Editing a minibinder against a Leptospira TIGR04388 family protein

The target was a TIGR04388 family protein from Leptospira: MISASGAKSELEKFANPKSVHYQGDVQNEQEAKDAAKNGWANALYECTKSIEPPSQSALAAKAAFLAAVGNNAMSIPIFQAACNAFATTLGNGMTGHVATPPPTPFLPSSSSQNYDSFLTQISQQLGDWFSTGLAAVPPSAPEPWA

The starting design was a minibinder of 76 residues: QDEEEEAEKAERYFKEARKVLERLERLRREGKEGSEEFKELERRKRFLKRKLRDIFEDFPRLQFEMMMEYGVSGVL

A model of the two together, with the target as the first chain:
Amino acid sequence: MISASGAKSELEKFANPKSVHYQGDVQNEQEAKDAAKNGWANALYECTKSIEPPSQSALAAKAAFLAAVGNNAMSIPIFQAACNAFATTLGNGMTGHVATPPPTPFLPSSSSQNYDSFLTQISQQLGDWFSTGLAAVPPSAPEPWA
Amino acid sequence: QDEEEEAEKAERYFKEARKVLERLERLRREGKEGSEEFKELERRKRFLKRKLRDIFEDFPRLQFEMMMEYGVSGVL
Repeated sequence: MISASGAKSELEKFANPKSVHYQGDVQNEQEAKDAAKNGWANALYECTKSIEPPSQSALAAKAAFLAAVGNNAMSIPIFQAACNAFATTLGNGMTGHVATPPPTPFLPSSSSQNYDSFLTQISQQLGDWFSTGLAAVPPSAPEPWA
Repeated sequence: QDEEEEAEKAERYFKEARKVLERLERLRREGKEGSEEFKELERRKRFLKRKLRDIFEDFPRLQFEMMMEYGVSGVL
């Protein structure tokens, strides 16, 4: 199952400075870039590691995200491309299925004024985005990733 | 309104923090970690980090937008 709560737990570690789990006191800009890159990669992985249909490529998808960002600062276009690389790789690992990754770029937002609600909304949007992916065992109709 | 004012402060502090970090790295490469300039910049870095954290603790959206704009996590 797609796990918004798994994604949220990872987001808390680098995107909530008030969390007891926060690990983001970085010493320089390179560390901050690495923390964002790795934190998002971990959030995508934890969101999808138990996805239905099962994918044999969840770890490879995480590696694809990291490679798509590379050593660049993760601008919105790079973030969206990295999310797409993750989803494409994940779908390719759905053995016995023809998978179509989510058709639109991922870009979450929230207007909440507290971190718990804010990150709940961001992580739910990530889960919802993955649920726009499709998988089929031909000739059957495609069904949403779950 | 208050978020817009804090956003302007955060932008100014963030841009200065990047310049301070860049200068600190240059001085470190030149072996000048004991210099008065390095010590002053280290104090300025700590001040700027504290100010940014104070702003971001109350404004999750602002922190998130800065992270997405500059590709960095947390408070520098």

All structures and binding effects here are model predictions, and experiments might show something different.

The first mutant carried Arg18Asn and Phe56Ile. Predicted binding to the target placed it below the starting design, which was kept. In the binder's first helix, Arg18 had formed a salt bridge with target Glu29, which the shorter, neutral asparagine hardly reached. In the second helix, Ile56 preserved a backbone hydrogen bond to target Tyr115, although binder Gln63 lost its own bond to that tyrosine. The missing charge pair was a plausible cause, but the two edits could not be separated.

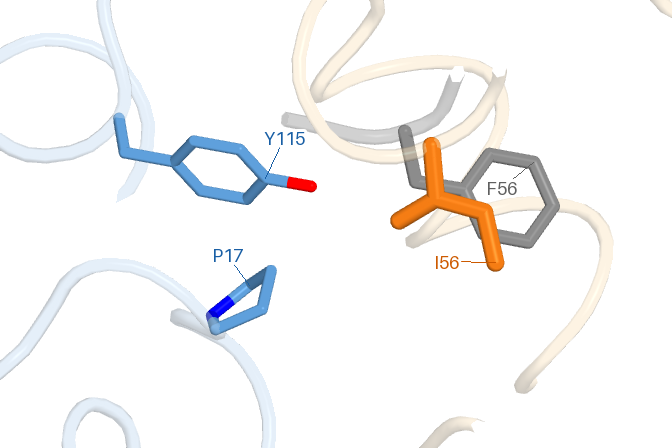
Phe56Ile near target Pro17 and Tyr115, with the old side chain in gray, the new one in orange and the target's residues in blue. Only one of the repeated predictions is pictured each time, with dashes for its possible hydrogen bonds; a bond that most other predictions lack is treated as absent in the text.

The second mutant combined Met68Phe and Val72Met. Of the two, the starting design and this mutant, the better predicted binder was the mutant, by a wide margin. In the binder's third helix, Met68 had rested against target Phe79, whereas Phe68 also reached Trp40, Met74 and Ile76. In the following loop, Val72 had touched target Ala32, and Met72 extended to Glu29 and Lys33 as well. The ring probably filled a hydrophobic patch more completely, while the flexible methionine could lie along the carbon stems of the charged residues. Both edits were carried forward, sharing the credit, and this became the best design so far.

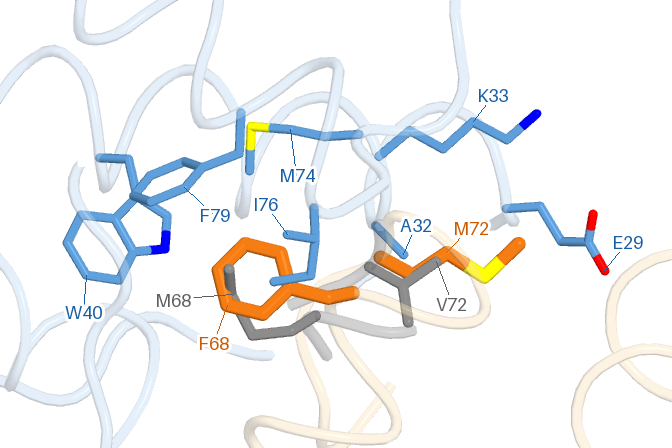
Met68Phe and Val72Met with target Glu29, Ala32, Lys33, Trp40, Met74, Ile76 and Phe79.

Binding was next evaluated for Phe64Trp with Val75Leu, which hurt it in the model, and neither edit was kept. Binder Phe64, in the third helix, had sat among target Trp40, Phe118, Leu119 and Ile122. Tryptophan traded Leu119 for Pro108, suggesting that the larger ring sat differently in the pocket. At binder loop position 75, valine had only grazed target Tyr22, and leucine did little more, brushing Tyr22 and Gly24.

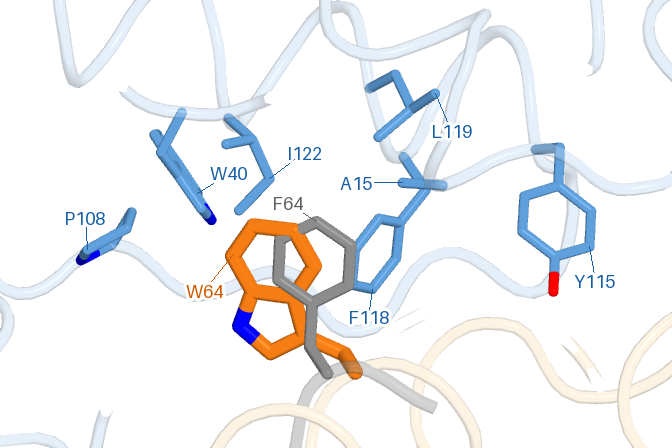
Phe64Trp among target Trp40, Pro108, Phe118, Leu119 and Ile122.

Glu57Tyr and Pro60Thr came next. On this prediction, they would make binding much weaker, and they were dropped. Binder Glu57, late in the second helix, had lain against target Lys18, while Pro60, at the start of the third helix, had met target Gln113, Tyr115 and Phe118. The mutant could not be placed reliably on the target, so there were no new contacts to interpret. Proline rings often fit well against aromatic side chains, and threonine may have been a poor substitute.

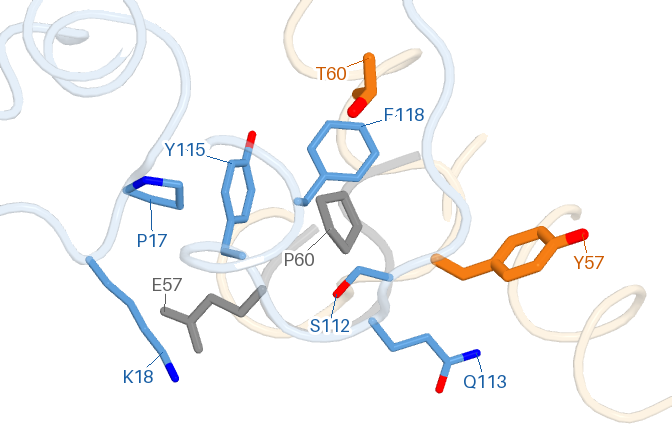
Pro60Thr and Glu57Tyr laid onto the earlier design's pose, near target Lys18, Gln113, Tyr115 and Phe118.

For Glu25Ser with Met72Trp, computed binding placed the mutant below the best design so far. Glu25, in the binder's first helix, had leaned on target Asn28, which the small serine scarcely touched. Binder Trp72 still met target Glu29 and Ala32 but no longer Lys33. A rigid indole may have followed this helical surface less well than methionine, though the shortening at position 25 could also have explained the decline.

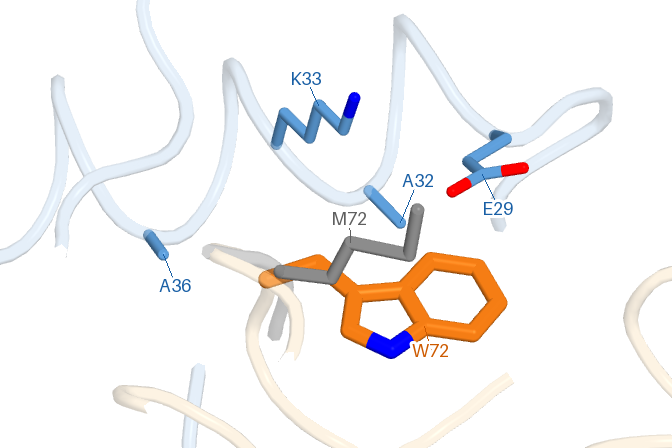
Met72Trp beside target Glu29, Ala32, Lys33 and Ala36.

Another mutant paired Arg18His with Pro60Ala. Between it and the best design so far, the latter was by far the better predicted binder. The edits replaced both the arginine that paired with target Glu29 and the proline that lay against target Tyr115 and Phe118, and no dependable binding arrangement emerged. Histidine is shorter than arginine and mostly uncharged, and alanine lacks proline's ring, so either edit might have contributed.

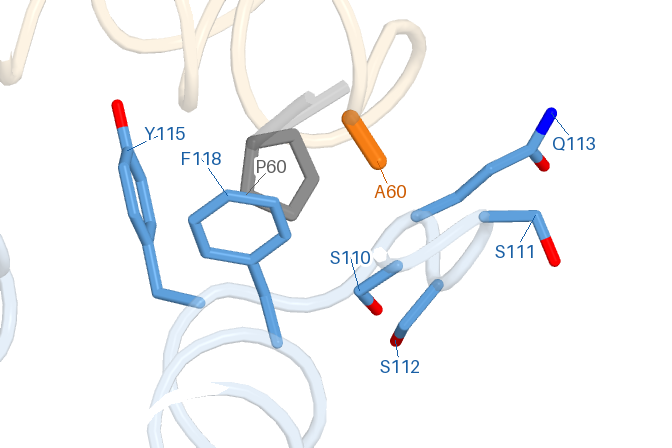
Pro60Ala near target Ser112, Gln113, Tyr115 and Phe118.

Pro60Leu was then evaluated alone, and it hurt predicted binding severely. Again the binder's position on the target was uncertain, but this time the loss could be assigned to a single edit. A hydrophobic side chain was evidently not enough beside target Gln113, Tyr115 and Phe118. Proline probably supplied a compact shape together with a constrained backbone where the third helix began, and it stayed in the design.

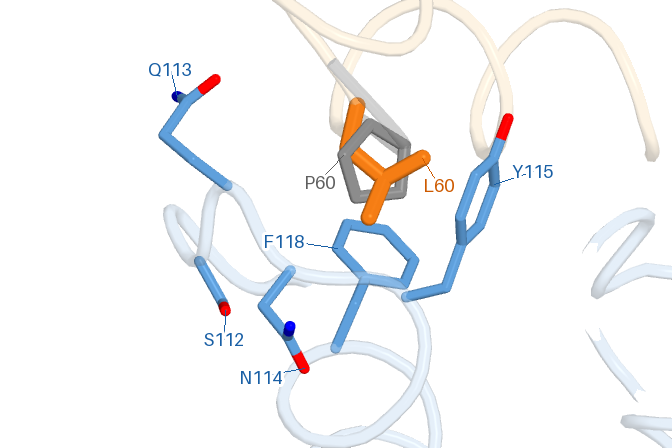
Pro60Leu near target Gln113, Asn114, Tyr115 and Phe118.

The next edit was Leu21Asp, which on this prediction would leave binding about the same. Leu21, in the binder's first helix, had touched target Asn28, whereas aspartate found no lasting partner. Elsewhere, some contacts disappeared while binder Lys45 and Arg53 gained hydrogen bonds to the target's backbone. Either the leucine contributed little or these shifts made up for it. The edit was not carried forward.

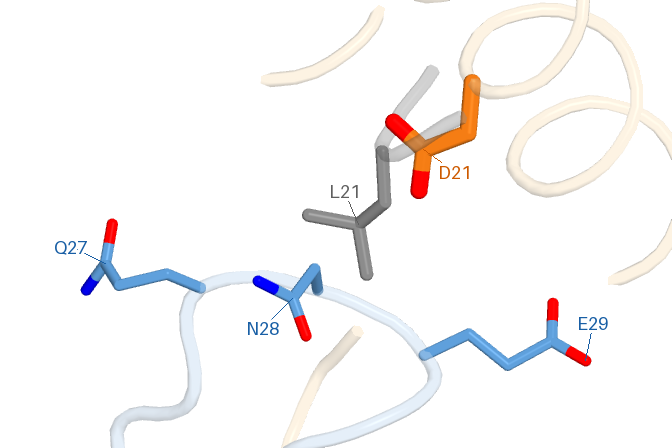
Leu21Asp beside target Gln27, Asn28 and Glu29.

Modelling of Phe59Met with Met72Asn placed the mutant far below the best design so far. Phe59, in the loop before the binder's third helix, had rested on target Gln113, while methionine only skimmed Tyr115. Binder Asn72 retained target Ala32 but gave up Glu29 and Lys33, leaving the same limited reach that valine had shown. This was consistent with a preference for a long, flexible, nonpolar side chain at position 72, although the effect of Phe59Met was not isolated.

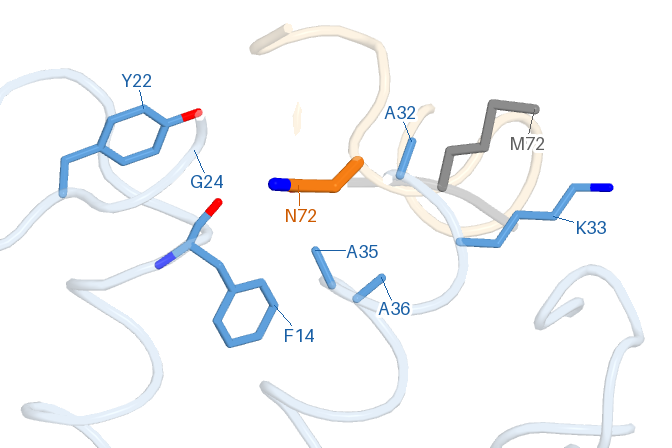
Met72Asn with target Ala32, Lys33, Ala35 and Ala36.

Arg18Ile and Glu22Arg were made together in the binder's first helix. Of the two, the best design so far and this mutant, the better predicted binder was the mutant. Ile18 had almost no contact with target Glu29, but Arg22, one helical turn along, took over the salt bridge. The former Glu22 had made no steady contact, and replacing it may also have removed a negative charge near the target's carboxylate. Binder Lys45 additionally gained a salt bridge to target Asp25 and a hydrogen bond to the backbone of Val26. It thus seemed that the arginine serving Glu29 did not have to sit at position 18. Both edits were kept.

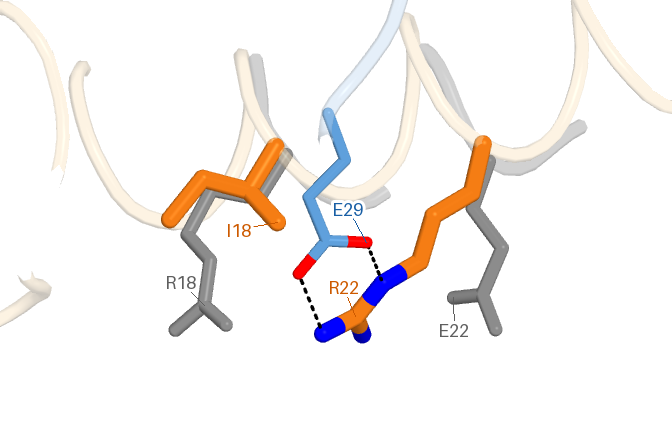
Arg18Ile and Glu22Arg beside target Glu29.

Binding was evaluated for Val75Asn, which helped it in the model. In the best design so far, binder Val75 had lain against target Tyr22 and made a backbone hydrogen bond to it. Asparagine kept the packing, added target Pro17, and hydrogen bonded to the backbone of Phe14 and Ala15. Its amide can satisfy exposed backbone groups as a hydrocarbon side chain cannot, which probably explained the gain. Binder Arg53 also acquired a hydrogen bond to target Tyr22 and a salt bridge with Asp25. This mutant became the best design so far.

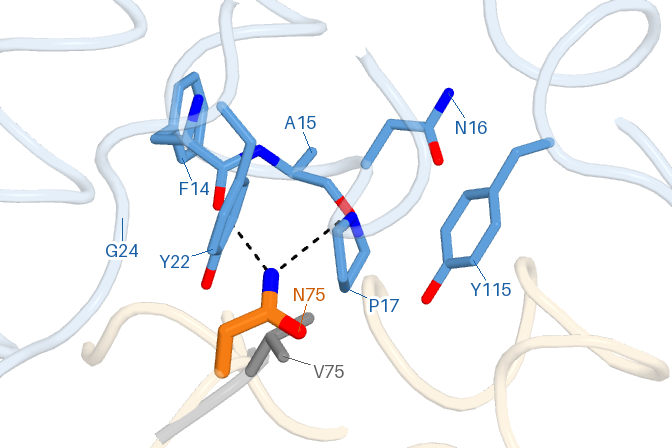
Val75Asn with target Phe14, Ala15, Pro17 and Tyr22.

Glu57Pro followed, and on this prediction it would weaken binding greatly. Binder Glu57 had by now formed a salt bridge with target Lys18, whereas the mutant had no trustworthy placement. Proline removed the charge and, lacking a backbone amide hydrogen, may also have distorted the end of the second helix. These explanations could not be told apart, and the glutamate was retained.

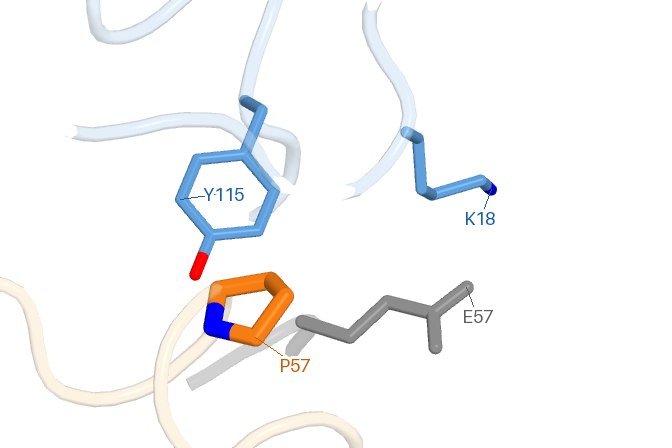
Glu57Pro laid onto the earlier design's pose, near target Lys18 and Tyr115.

With Lys45Tyr and Phe56Met, both in the binder's second helix, predicted binding fell below that of the best design so far. Tyrosine hydrogen bonded to the backbone of target Val26, as lysine had. Binder Met56 made a backbone hydrogen bond to target Tyr115, which Phe56 by then only grazed. These local contacts did not explain the result. Indirect losses may have mattered, including the bond from binder Arg53 to target Tyr22 and the salt bridge from binder Glu57 to target Lys18.

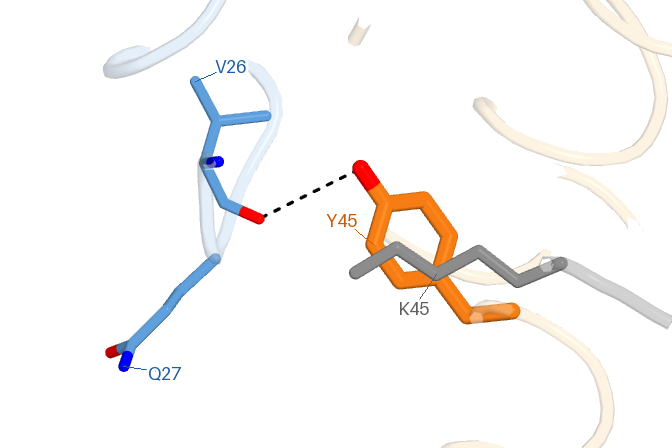
Lys45Tyr beside target Val26 and Gln27.

Of the best design so far and the Pro60Asp mutant, the former was expected to bind far better. Binder Pro60 had nestled against target Gln113, Asn114, Tyr115 and Phe118, and with aspartate the model settled on no convincing complex. Aspartate is often comfortable at the start of a helix, so the trouble more likely lay in losing the ring's fit, perhaps worsened by bringing a charge against aromatic side chains.

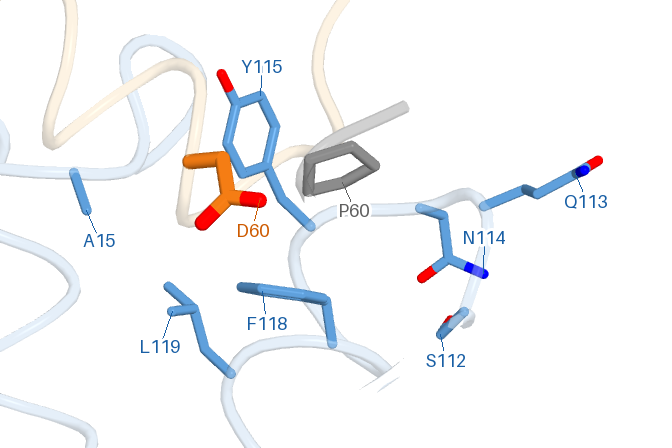
Pro60Asp laid onto the earlier design's pose, among target Gln113, Asn114, Tyr115 and Phe118.

Lys45Ile and Phe56Val were evaluated together, and they hurt computed binding badly. Isoleucine has no side-chain donor, and binder position 45 lost its hydrogen bond to the backbone of target Val26, although binder Lys49 gained one. Val56 packed against target Tyr115, but binder Arg53 and Gln63 lost their bonds to target Tyr22 and Ala15, respectively. Both new residues branch close to the backbone and are less favorable in helices, so a disturbed second helix was one possible cause. Neither edit was kept.

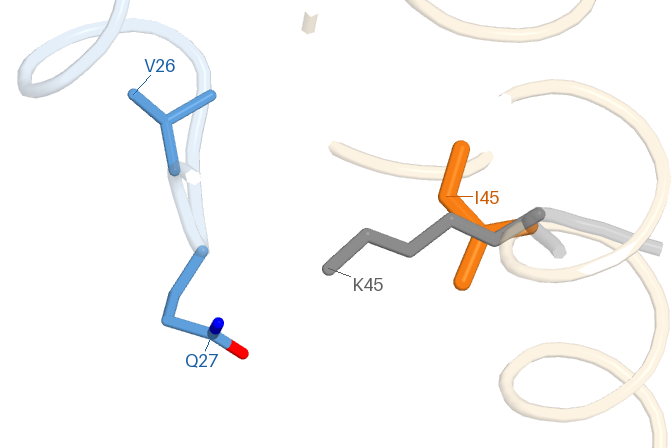
Lys45Ile beside target Val26 and Gln27.

The next mutant carried Leu21Pro and Lys49Arg. On this prediction, binding would be much weaker, and the pair was discarded. Binder Leu21 had touched target Asn28, and Lys49, in the second helix, had paired with target Asp25. The mutant's own contacts were too uncertain to read. Since arginine preserved the charge, and aspartate had been tolerated at position 21, a proline disrupting the first helix was the likelier explanation, though it was not tested alone.

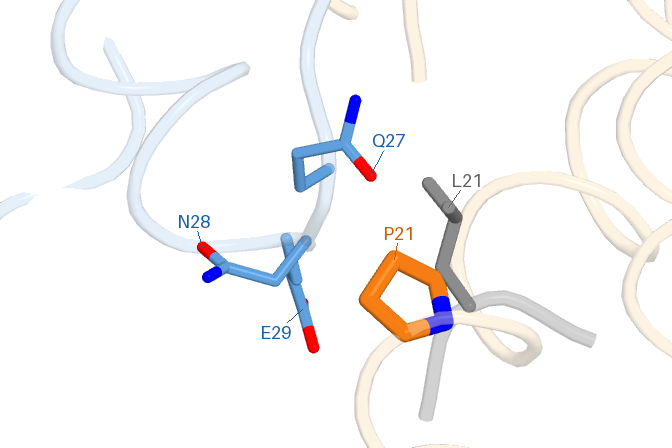
Leu21Pro laid onto the earlier design's pose, near target Gln27, Asn28 and Glu29.

Modelling of Phe64Leu placed the mutant below the best design so far. Binder Phe64 had been surrounded by target Ala15, Trp40, Phe118, Leu119 and Ile122, whereas leucine met only Pro108 and Phe118. Binder Phe68 also lost touch with target Trp40. Leucine probably left part of the pocket empty, and since the mutant containing tryptophan had also fared worse, phenylalanine appeared the best matched in size. It stayed in the design.

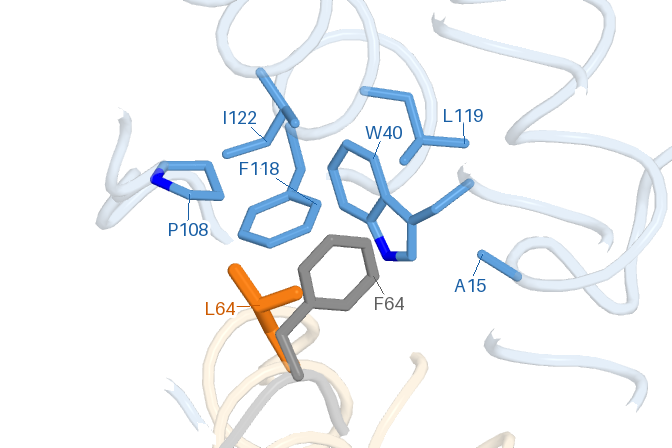
Phe64Leu among target Ala15, Trp40, Pro108, Phe118, Leu119 and Ile122.

Another mutant combined Leu21Ile and Asn75Phe. Of the two, the best design so far and this mutant, the former was the better predicted binder by far. Binder Ile21 touched target Asn28 just as leucine had. Binder Phe75, however, lost the hydrogen bonds to target Phe14 and Ala15 and moved from Pro17 and Tyr22 to Val26 and Ala32. Binder Arg53 also lost its links to target Tyr22 and Asp25. These changes suggested, without proving, that the bulky ring had displaced a loop previously held by the asparagine. Neither edit was kept.

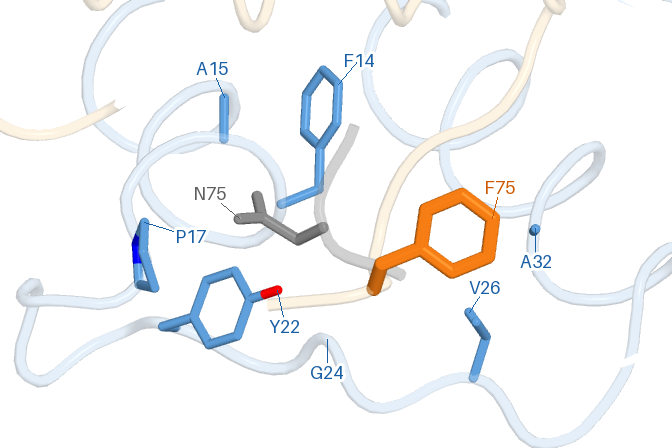
Asn75Phe with target Phe14, Ala15, Pro17, Tyr22, Val26 and Ala32.

The best design overall carried Arg18Ile, Glu22Arg, Met68Phe, Val72Met and Val75Asn. It was predicted to bind far better than the starting design, and its interface was modelled with confidence.

Its sequence was: QDEEEEAEKAERYFKEAIKVLRRLERLRREGKEGSEEFKELERRKRFLKRKLRDIFEDFPRLQFEMMFEYGMSGNL

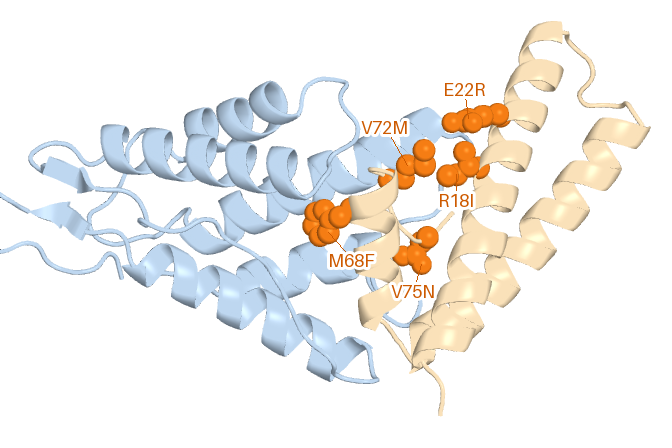
The whole final complex, with the target in pale blue, the binder in pale orange and the side chains that differ from the starting design as orange spheres.

Against this target, the predictions favored a closely fitted hydrophobic face on the binder's third helix. Pro60 lay against target Tyr115 and Phe118, Phe64 occupied the pocket lined by target Trp40, Phe118, Leu119 and Ile122, and Phe68 covered target Trp40, Ile76 and Phe79. In the following loop, they favored a flexible methionine at position 72 along target Glu29, Ala32 and Lys33, though its benefit was never separated from that of Phe68. At position 75, they favored a small amide able to hydrogen bond to the backbone of target Phe14 and Ala15.

Around this core, the favored design offered complementary charges: binder Arg22 for target Glu29, Lys49 and Arg53 for target Asp25, and Glu57 for target Lys18, with binder Lys45 donating a hydrogen bond to the backbone of target Val26. The predictions argued most consistently against replacing binder Pro60, and also against leucine at position 64 or proline at 57. With less certainty, because the edits came in pairs, they disfavored proline at 21, tryptophan at 64, tryptophan or asparagine at 72, large hydrophobic side chains at 75, and replacing Lys45 and Phe56, especially with residues that branch close to the backbone.